The target was a ParE-like toxin domain-containing protein from Cellvibrionales.

Target sequence: MISLQQVLSKCPHQVPDCHIQRAMELHQQLTEGASFNRLGGKRIKQSPHIIRFKIGRGWRLLYREHGPHLVPYCLIARQCFDTTIKRR

Starting nanobody, numbered sequentially rather than by an antibody scheme: QVQLVESGGGLAKPGGSLRLSCVATGTNIRLLIMGWYRQAPGKDRELVAEINRKKAALYADSVKGRFTISRDDAKNAVYLQMSDLKSEDTAVYYCNIEAITRRRGRYSLYNYWGQGTRVTVSS

Here is the predicted structure of the unmutated complex.
């Protein structure tokens, strides 16, 4: 369980600035109480406590659910997201 | 100019208690999410607890039921009551603010950390 800064800095690939901006916008809206559904987040069937947001076509920003809170989990490439889902 | 000053760390026996305090200066915490992190030797810094502006708290699984985070907005302070301490709770504990601001349509991420307060739990 880590901060948004750690999630963004630990991504192994250079993420375009516009995607970093979108991630920050999403995070601010979530901390202000916006519903993840209205922000385009969806639960992952295989891991229902994980909420996935699409960041452009190539990136997925994942949050983990802790009670009424969502906390950043990781930012991964779409291909890695598909592999992670199959292994769970 | 934002400063976070932790205090209340020290030596405790297993099963004991400590209360950590964090006082903020240079900002008003009323609208902010405040957090406690810890870093044990050889490990990454990890979230312990956070508390939002409405006093709803979030805890790491390893401390749930044993630790309680609270805030006093009038004193610009956040606290961590630690009970039933275990040796695995030994770490430096840090107070944190992570905030996002927007200027001219552009978002910036800010992180502020205290100097840390050491907690040692040993028999």
């Amino acid at each position: 369980m880590i901060s948004l800064q750690q999630v963004l800095s630990k991504c192994p690939h250079q993420v375009p600035d516009c995607h970093i901006q979108r991630a920050m916008e999403l995070h601010q809206q979530l901390t202000e109480g916006a519903s993840f559904n209205r922000l385009g987040g969806k639960r992952i069937k295989q891991s229902p406590h994980i909420i996935r947001f699409k960041i452009g076509r190539g990136w997925r920003l994942l949050y983990r659910e802790h009670g009424p809170h969502l906390v950043p989990y990781c930012l991964i490439a779409r291909q890695c997201f598909d592999t992670t889902i199959k292994r769970r | 100019q934002v400063q976070l000053v932790e205090s209340g760390g020290g030596l405790a026996k297993p099963g004991g208690s400590l209360r950590l305090s964090c006082v903020a200066t240079g900002t008003n915490i009323r609208l902010l999410i405040m957090g406690w992190y810890r870093q044990a030797p050889g490990k990454d810094r990890e979230l312990v607890a956070e508390i939002n502006r409405k006093k709803a708290a979030l805890y790491a699984d390893s401390v749930k039921g044993r630790f309680t985070i609270s805030r006093d907005d009038a004193k610009n302070a956040v606290y961590l009551q630690m009970s039933d301490l275990k040796s695995e709770d030994t770490a430096v504990y840090y107070c944190n603010i992570e905030a996002i601001t927007r200027r001219r349509g552009r978002y910036s991420l800010y992180n502020y950390w205290g100097q840390g307060t050491r907690v040692t739990v040993s028999s």

All structures and effects on binding described here were inferred from computed models of the complex, and none was measured.

The first variant made two edits in the binder's CDR3 loop, I100V and L109V. Ile100 had rested against the target's helical residues Met24, His27 and Gln28, with its backbone hydrogen-bonded to Gln28, while Leu109 had touched target Leu4, Gln5 and Met24. The pair was predicted to be very harmful, and the starting nanobody remained the working design. No reliable binding arrangement emerged. Valine is hydrophobic but shorter than either original residue, so the edits may have left the surface around Met24 poorly covered.

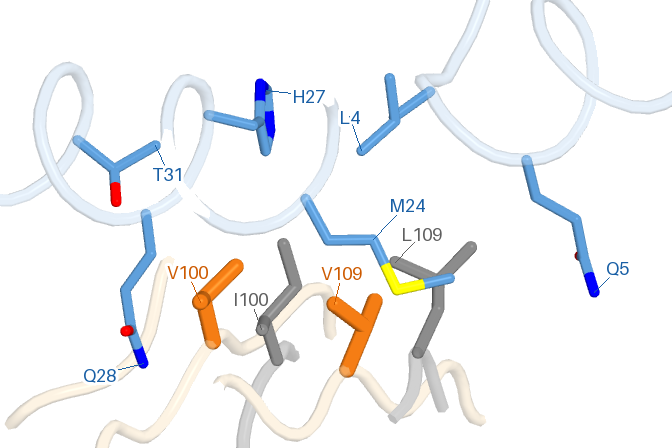
I100V and L109V are overlaid on the working design near target Leu4, Gln5, Met24, His27 and Gln28, with old side chains gray, new ones orange and target residues blue. Dashes in these pictures mark polar contacts in a single prediction; the text follows the consensus of the predictions, so the two can differ.

Next came E98L with G105R, also in CDR3. Binder Glu98 had hydrogen-bonded to the target's Ser3 and the backbone of its Leu4 and Gln5, whereas Gly105 had only grazed target Gln21. This combination was predicted to be severely harmful. The model could not place the nanobody with confidence. Leucine's side chain cannot form hydrogen bonds, and arginine restricts a loop more than glycine does, so either edit could have been responsible.

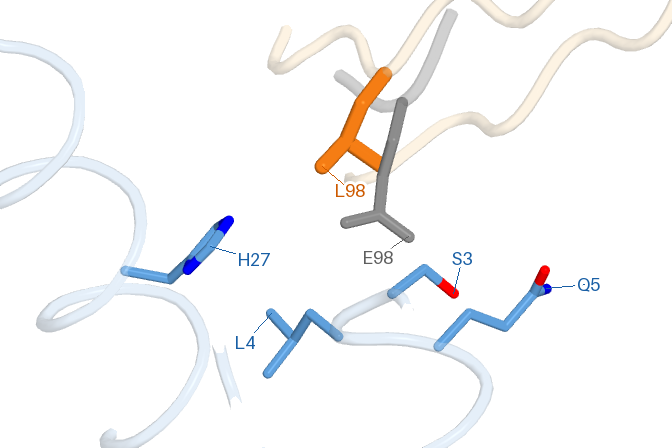
E98L is shown beside target Ser3, Leu4, Gln5 and His27.

The third variant combined I100M, at the contact with target Met24, His27 and Gln28, with Y107F. Binder Tyr107 had lain against target Met24 and Glu25, its backbone hydrogen-bonded to Gln21. Although conservative, these edits were predicted to be very harmful, and the complex became uncertain. Flexible methionine may have fitted less well than branched isoleucine, or the tyrosine hydroxyl may have mattered in a way the contacts did not reveal.

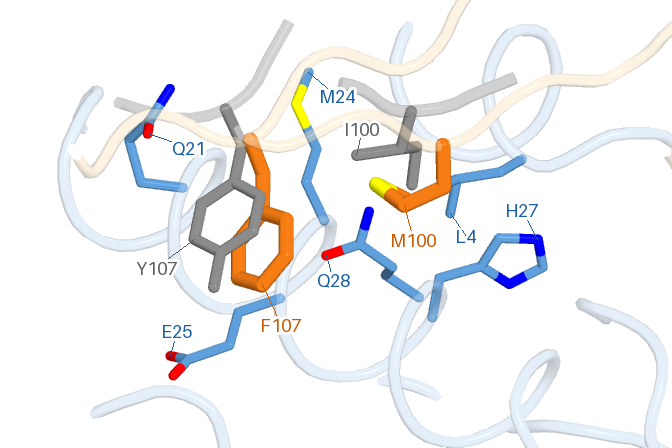
Y107F and I100M appear with target Gln21, Met24, Glu25, His27 and Gln28.

Y107F was then paired with N111R. Further along CDR3, Asn111 had touched target Gln5 and shared a hydrogen bond with it. Again the predicted effect was strongly harmful, with no dependable pose. Arginine might have been too long to reproduce the contact between the amides, but Y107F was never tested alone and could equally have caused the loss.

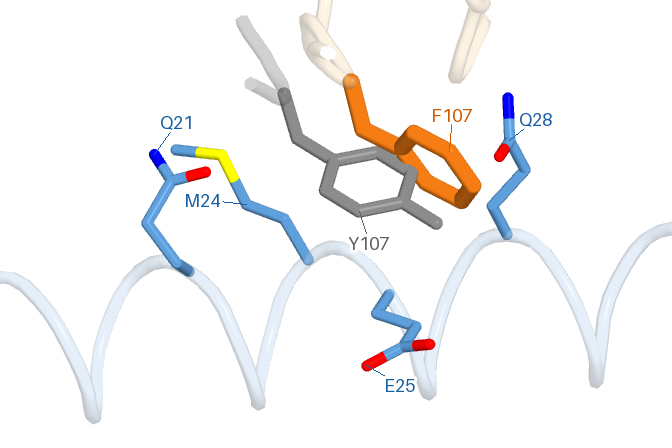
Y107F is drawn among target Gln21, Met24, Glu25 and Gln28.

Another variant introduced I100N and N111L, making the binder's contact beside target Met24 polar and its hydrogen-bonding partner for target Gln5 nonpolar. The exchange was predicted to be highly harmful. It yielded no convincing complex, plausibly because it gave up hydrophobic packing at one position and a hydrogen bond at the other.

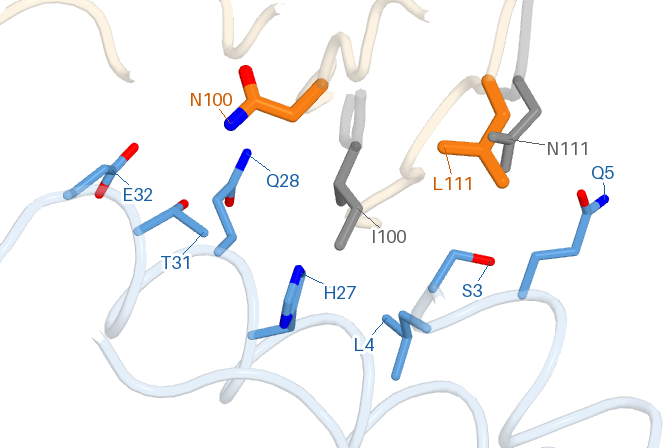
I100N and N111L are shown with target residues including Gln5, His27 and Gln28.

The single edit N111Y put an aromatic ring in place of the small amide that bonded to target Gln5. In this working design it was predicted to be very harmful. The nanobody's placement became unreliable, suggesting that the interface, as then arranged, either depended on the asparagine or could not accommodate the ring.

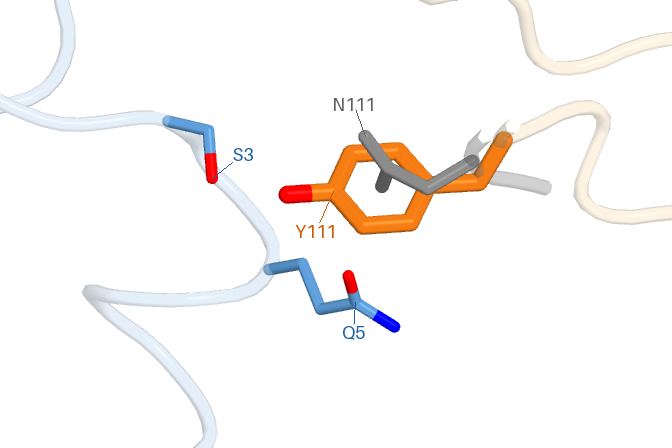
N111Y appears next to target Ser3 and Gln5.

The seventh variant carried A57Y and I100Y. Ala57, in the binder's CDR2, had only brushed target His69, while Ile100 had sat against the helix bearing target Met24 and Gln28. Together the tyrosines were predicted to be severely harmful, leaving no trustworthy pose. Crowding at position 100 was a reasonable explanation, although this variant did not isolate it.

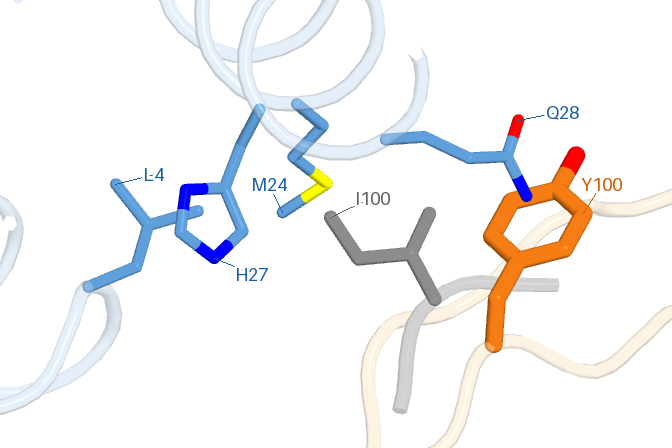
I100Y is drawn against target Leu4, Met24, His27 and Gln28.

Y107R replaced the binder ring that had covered target Met24 and Glu25 with a flexible, positively charged side chain. The prediction marked it as very harmful, and no binding mode could be assigned confidently. Arginine could in principle have paired with Glu25, but the broad packing surface of tyrosine was apparently worth more.

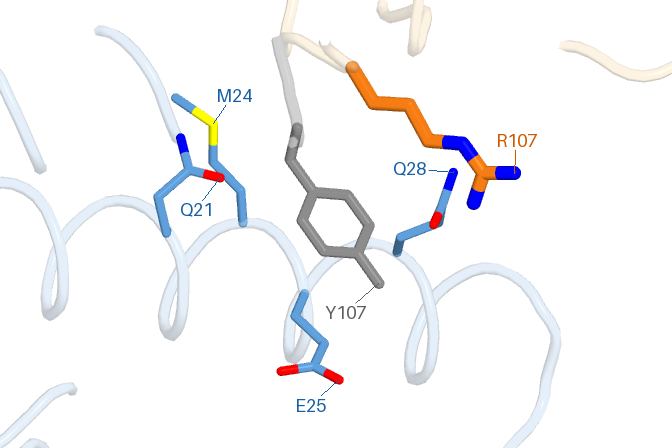
Y107R is shown near target Gln21, Met24, Glu25 and Gln28.

In CDR2, L58T altered a leucine that had nestled against the target's strand residues His66 and His69. This edit alone was predicted to be strongly harmful. The model no longer settled on a credible complex, perhaps because the shorter, more polar threonine could not fill the space against the histidines.

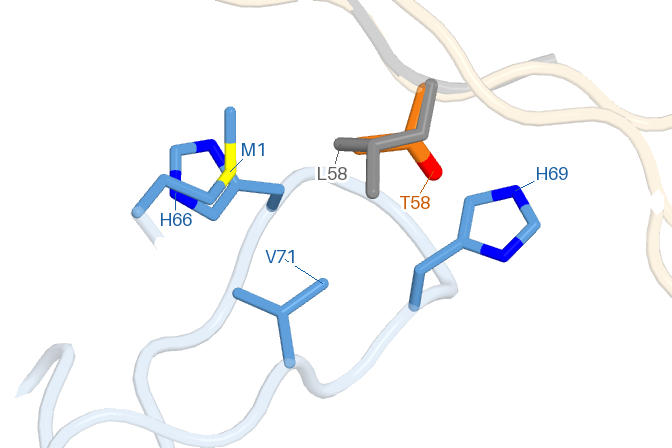
L58T appears with target Met1, His66, His69 and Val71.

Nearby, A56Y enlarged a binder alanine that had made only glancing contact with target His69. The edit was predicted to be helpful, and this variant became the working design. Tyr56 still only skimmed His69, so the contacts did not explain the gain.

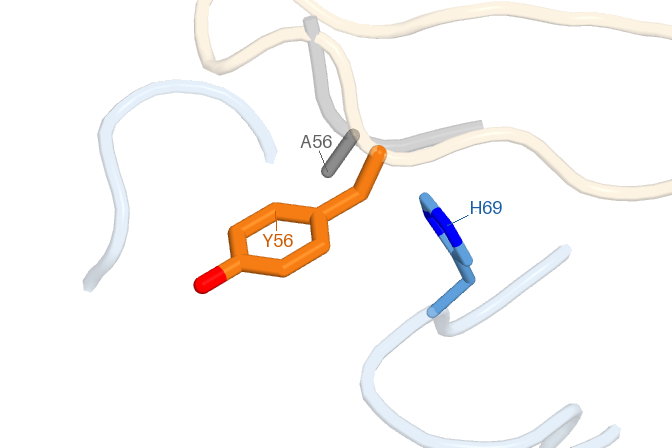
A56Y is shown beside target His69.

With Tyr56 in place, E98M changed the binder glutamate that hydrogen-bonded to target Ser3 and the backbone of Leu4 and Gln5. It was predicted to be very harmful and was not kept. The pose was too uncertain to interpret. Methionine, like the leucine tried earlier, lacks a carboxylate, which suggested that this position needed a good hydrogen-bond acceptor.

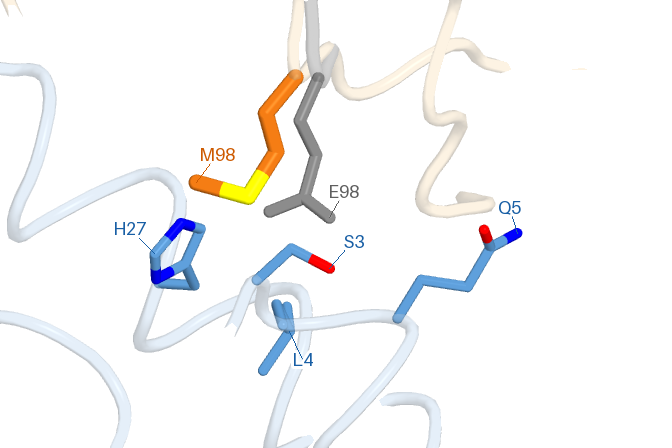
E98M is drawn with target Ser3, Leu4, Gln5 and His27.

The twelfth variant joined I29G in CDR1 to S108N in CDR3. Binder Ile29 had made no consistent contact with the target, and Ser108 had just reached target Met24. The pair was predicted to be very helpful, and both edits entered the working design.

Gly29 still had no lasting contact and Asn108 remained at the fringe of Met24, but the interface changed elsewhere. Binder Arg30 gained a salt bridge to target Glu32, binder Leu32 settled against target Gln28, and binder Glu50 hydrogen-bonded to target His69. Meanwhile, binder Glu98 lost its bonds to the target backbone, and Ile100 lost touch with target His27. Glycine permits unusual backbone angles and may have let CDR1 present its neighbors better, though the credit could not be divided between the edits.

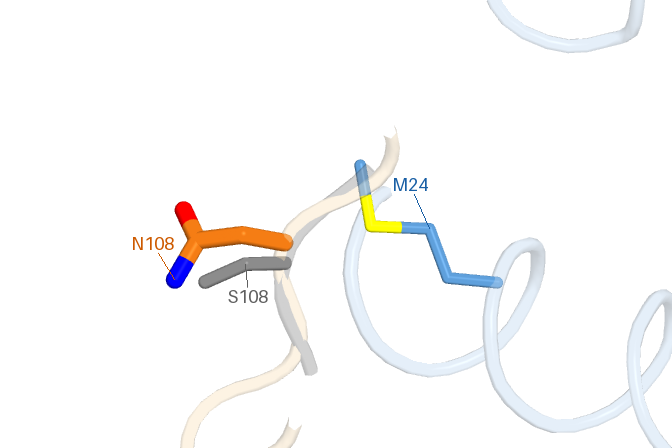
S108N appears alongside target Met24.

A57Y and N111Y were next tried together. In the working design, binder Ala57 lightly touched target His69, and Asn111 hydrogen-bonded to target Gln5. The combination was predicted to be helpful and was carried forward.

Tyr111 lay against target Ser3 and Gln5 and hydrogen-bonded to the Gln5 backbone, while binder Leu109 lost its contacts with Gln5. Tyr57 only grazed target His66 and His69, but its neighbor Tyr56 now pressed against His69. Both edits had earlier appeared in harmful variants, N111Y on its own. The intervening edits may have made room for Tyr111, or Tyr57 may have compensated for it. In either case, the outcome appeared to depend on the surrounding sequence.

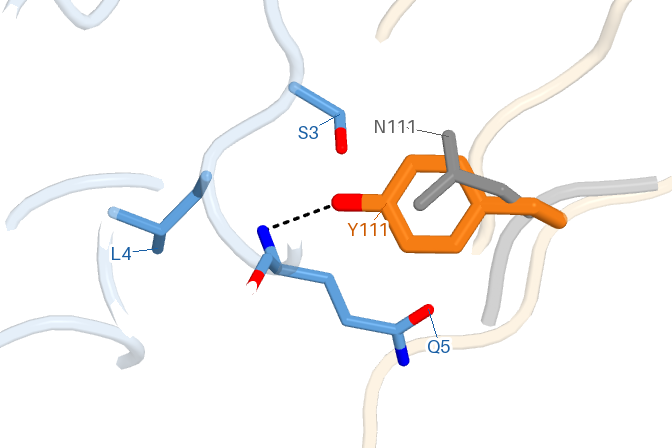
N111Y is shown with target Ser3, Leu4 and Gln5.

The following variant made R30K and Y57F. Binder Arg30 had formed the salt bridge with target Glu32, and Tyr57 had sat at the edge of target His66 and His69. These edits were predicted to be harmless but essentially neutral, so the working design stayed as it was. Lys30 preserved the salt bridge and Phe57 kept the same faint contacts. A positive charge seemed sufficient at position 30, and the hydroxyl at 57 seemed dispensable.

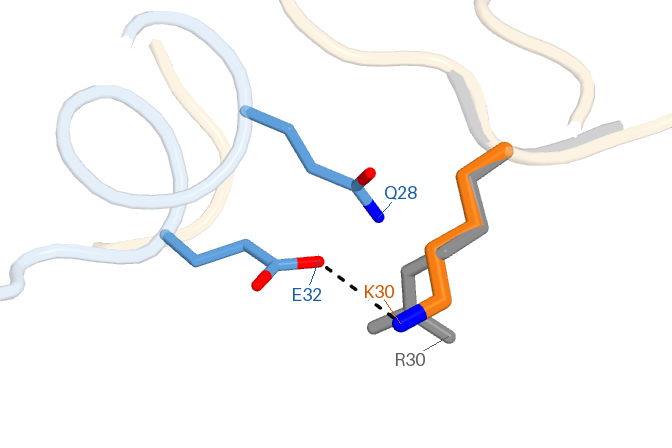
R30K is drawn near target Gln28 and Glu32.

E50A was combined with L109H. Binder Glu50 had touched and hydrogen-bonded to target His69, while Leu109 had covered target Leu4 and Met24. A strongly harmful effect was predicted, and neither edit was retained. The nanobody shifted on the target, Ala50 touched target Met1 instead of His69, and Tyr111 lost its bond to the target's Gln5 backbone. His109 still reached Leu4 and Met24. The missing bond to His69, a polar ring on a hydrophobic patch, or both could have accounted for the result.

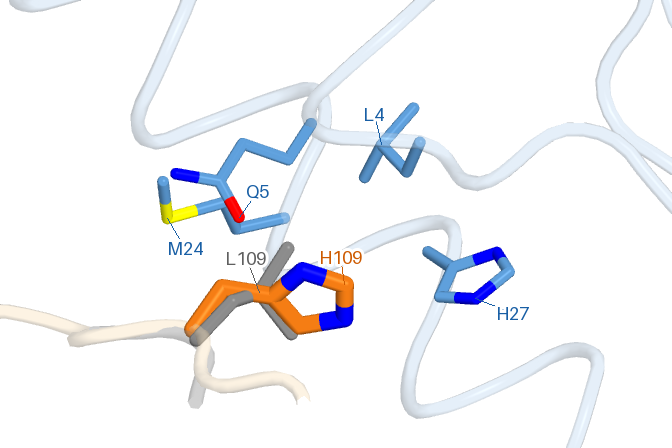
L109H appears among target Leu4, Gln5, Met24 and His27.

E50W and Y57T replaced the same binder glutamate at target His69 and the tyrosine that brushed His66 and His69. This variant was predicted to be very harmful and was set aside. Trp50 spread across target Met1, His69 and Val71, while Thr57 scarcely reached Pro68 and His69. Binder Leu47 lost contact with target Met1, Tyr56 exchanged its packing against His69 for a bond through its own backbone, and Tyr111 moved its hydrogen bond from the backbone of target Gln5 to that of Leu4. As with alanine, losing the carboxylate at position 50 was a plausible cause, although neither replacement was tested alone.

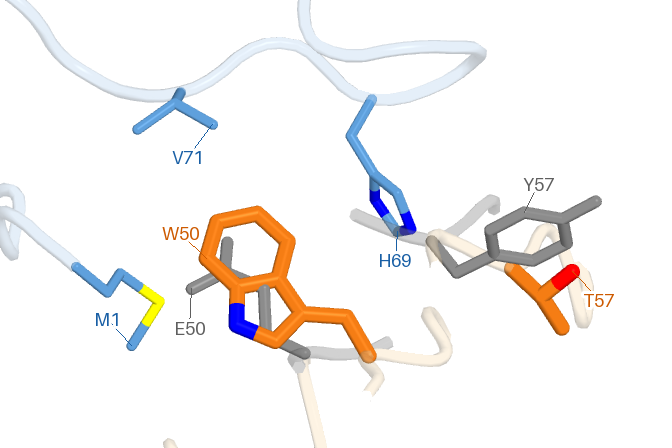
E50W and Y57T are shown with target Met1, His69 and Val71.

The best design overall was the thirteenth variant, which carried I29G, A56Y, A57Y, S108N and N111Y and was predicted to bind far better than the starting nanobody.

Final sequence: QVQLVESGGGLAKPGGSLRLSCVATGTNGRLLIMGWYRQAPGKDRELVAEINRKKYYLYADSVKGRFTISRDDAKNAVYLQMSDLKSEDTAVYYCNIEAITRRRGRYNLYYYWGQGTRVTVSS

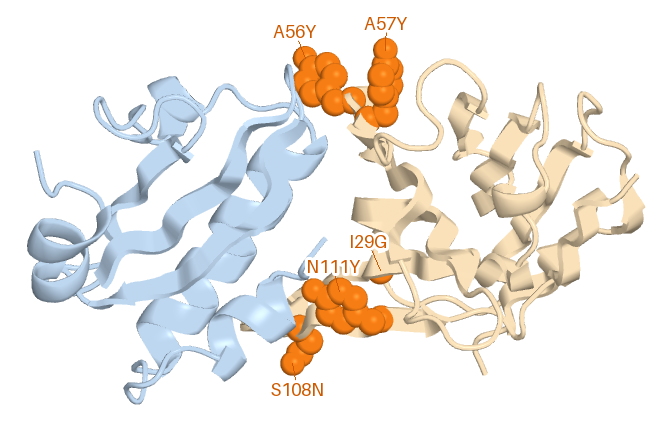
The whole final complex is shown with the target pale blue, the binder pale orange and the side chains that differ from the start as orange spheres.

Against this target, the predictions favored a CDR3 that covered the helical surface around Leu4, Met24 and Gln28 with well-fitted hydrophobic side chains: isoleucine at binder position 100, tyrosine at 107 and leucine at 109. Charged and polar contacts surrounded this patch. In the final model, binder Arg106 paired with target Asp17, and binder Arg30, for which lysine also served, paired with target Glu32. Glutamate was favored at binder positions 98 and 50, where it hydrogen-bonded to target His27 and His69, respectively. Binder Leu58 covered target Met1 and His66, Tyr56 lay against target Pro68 and His69, and Tyr111 suited target Ser3 and Gln5, but only in the company of the other retained edits.

The predictions disfavored threonine at binder position 58, arginine at 107 and nonpolar side chains at 98. They also argued against replacing Glu50, Ile100 or Leu109, although that evidence came only from paired edits. Overall, they favored keeping these central contacts and varying the binder's periphery, including loop residues that hardly met the target.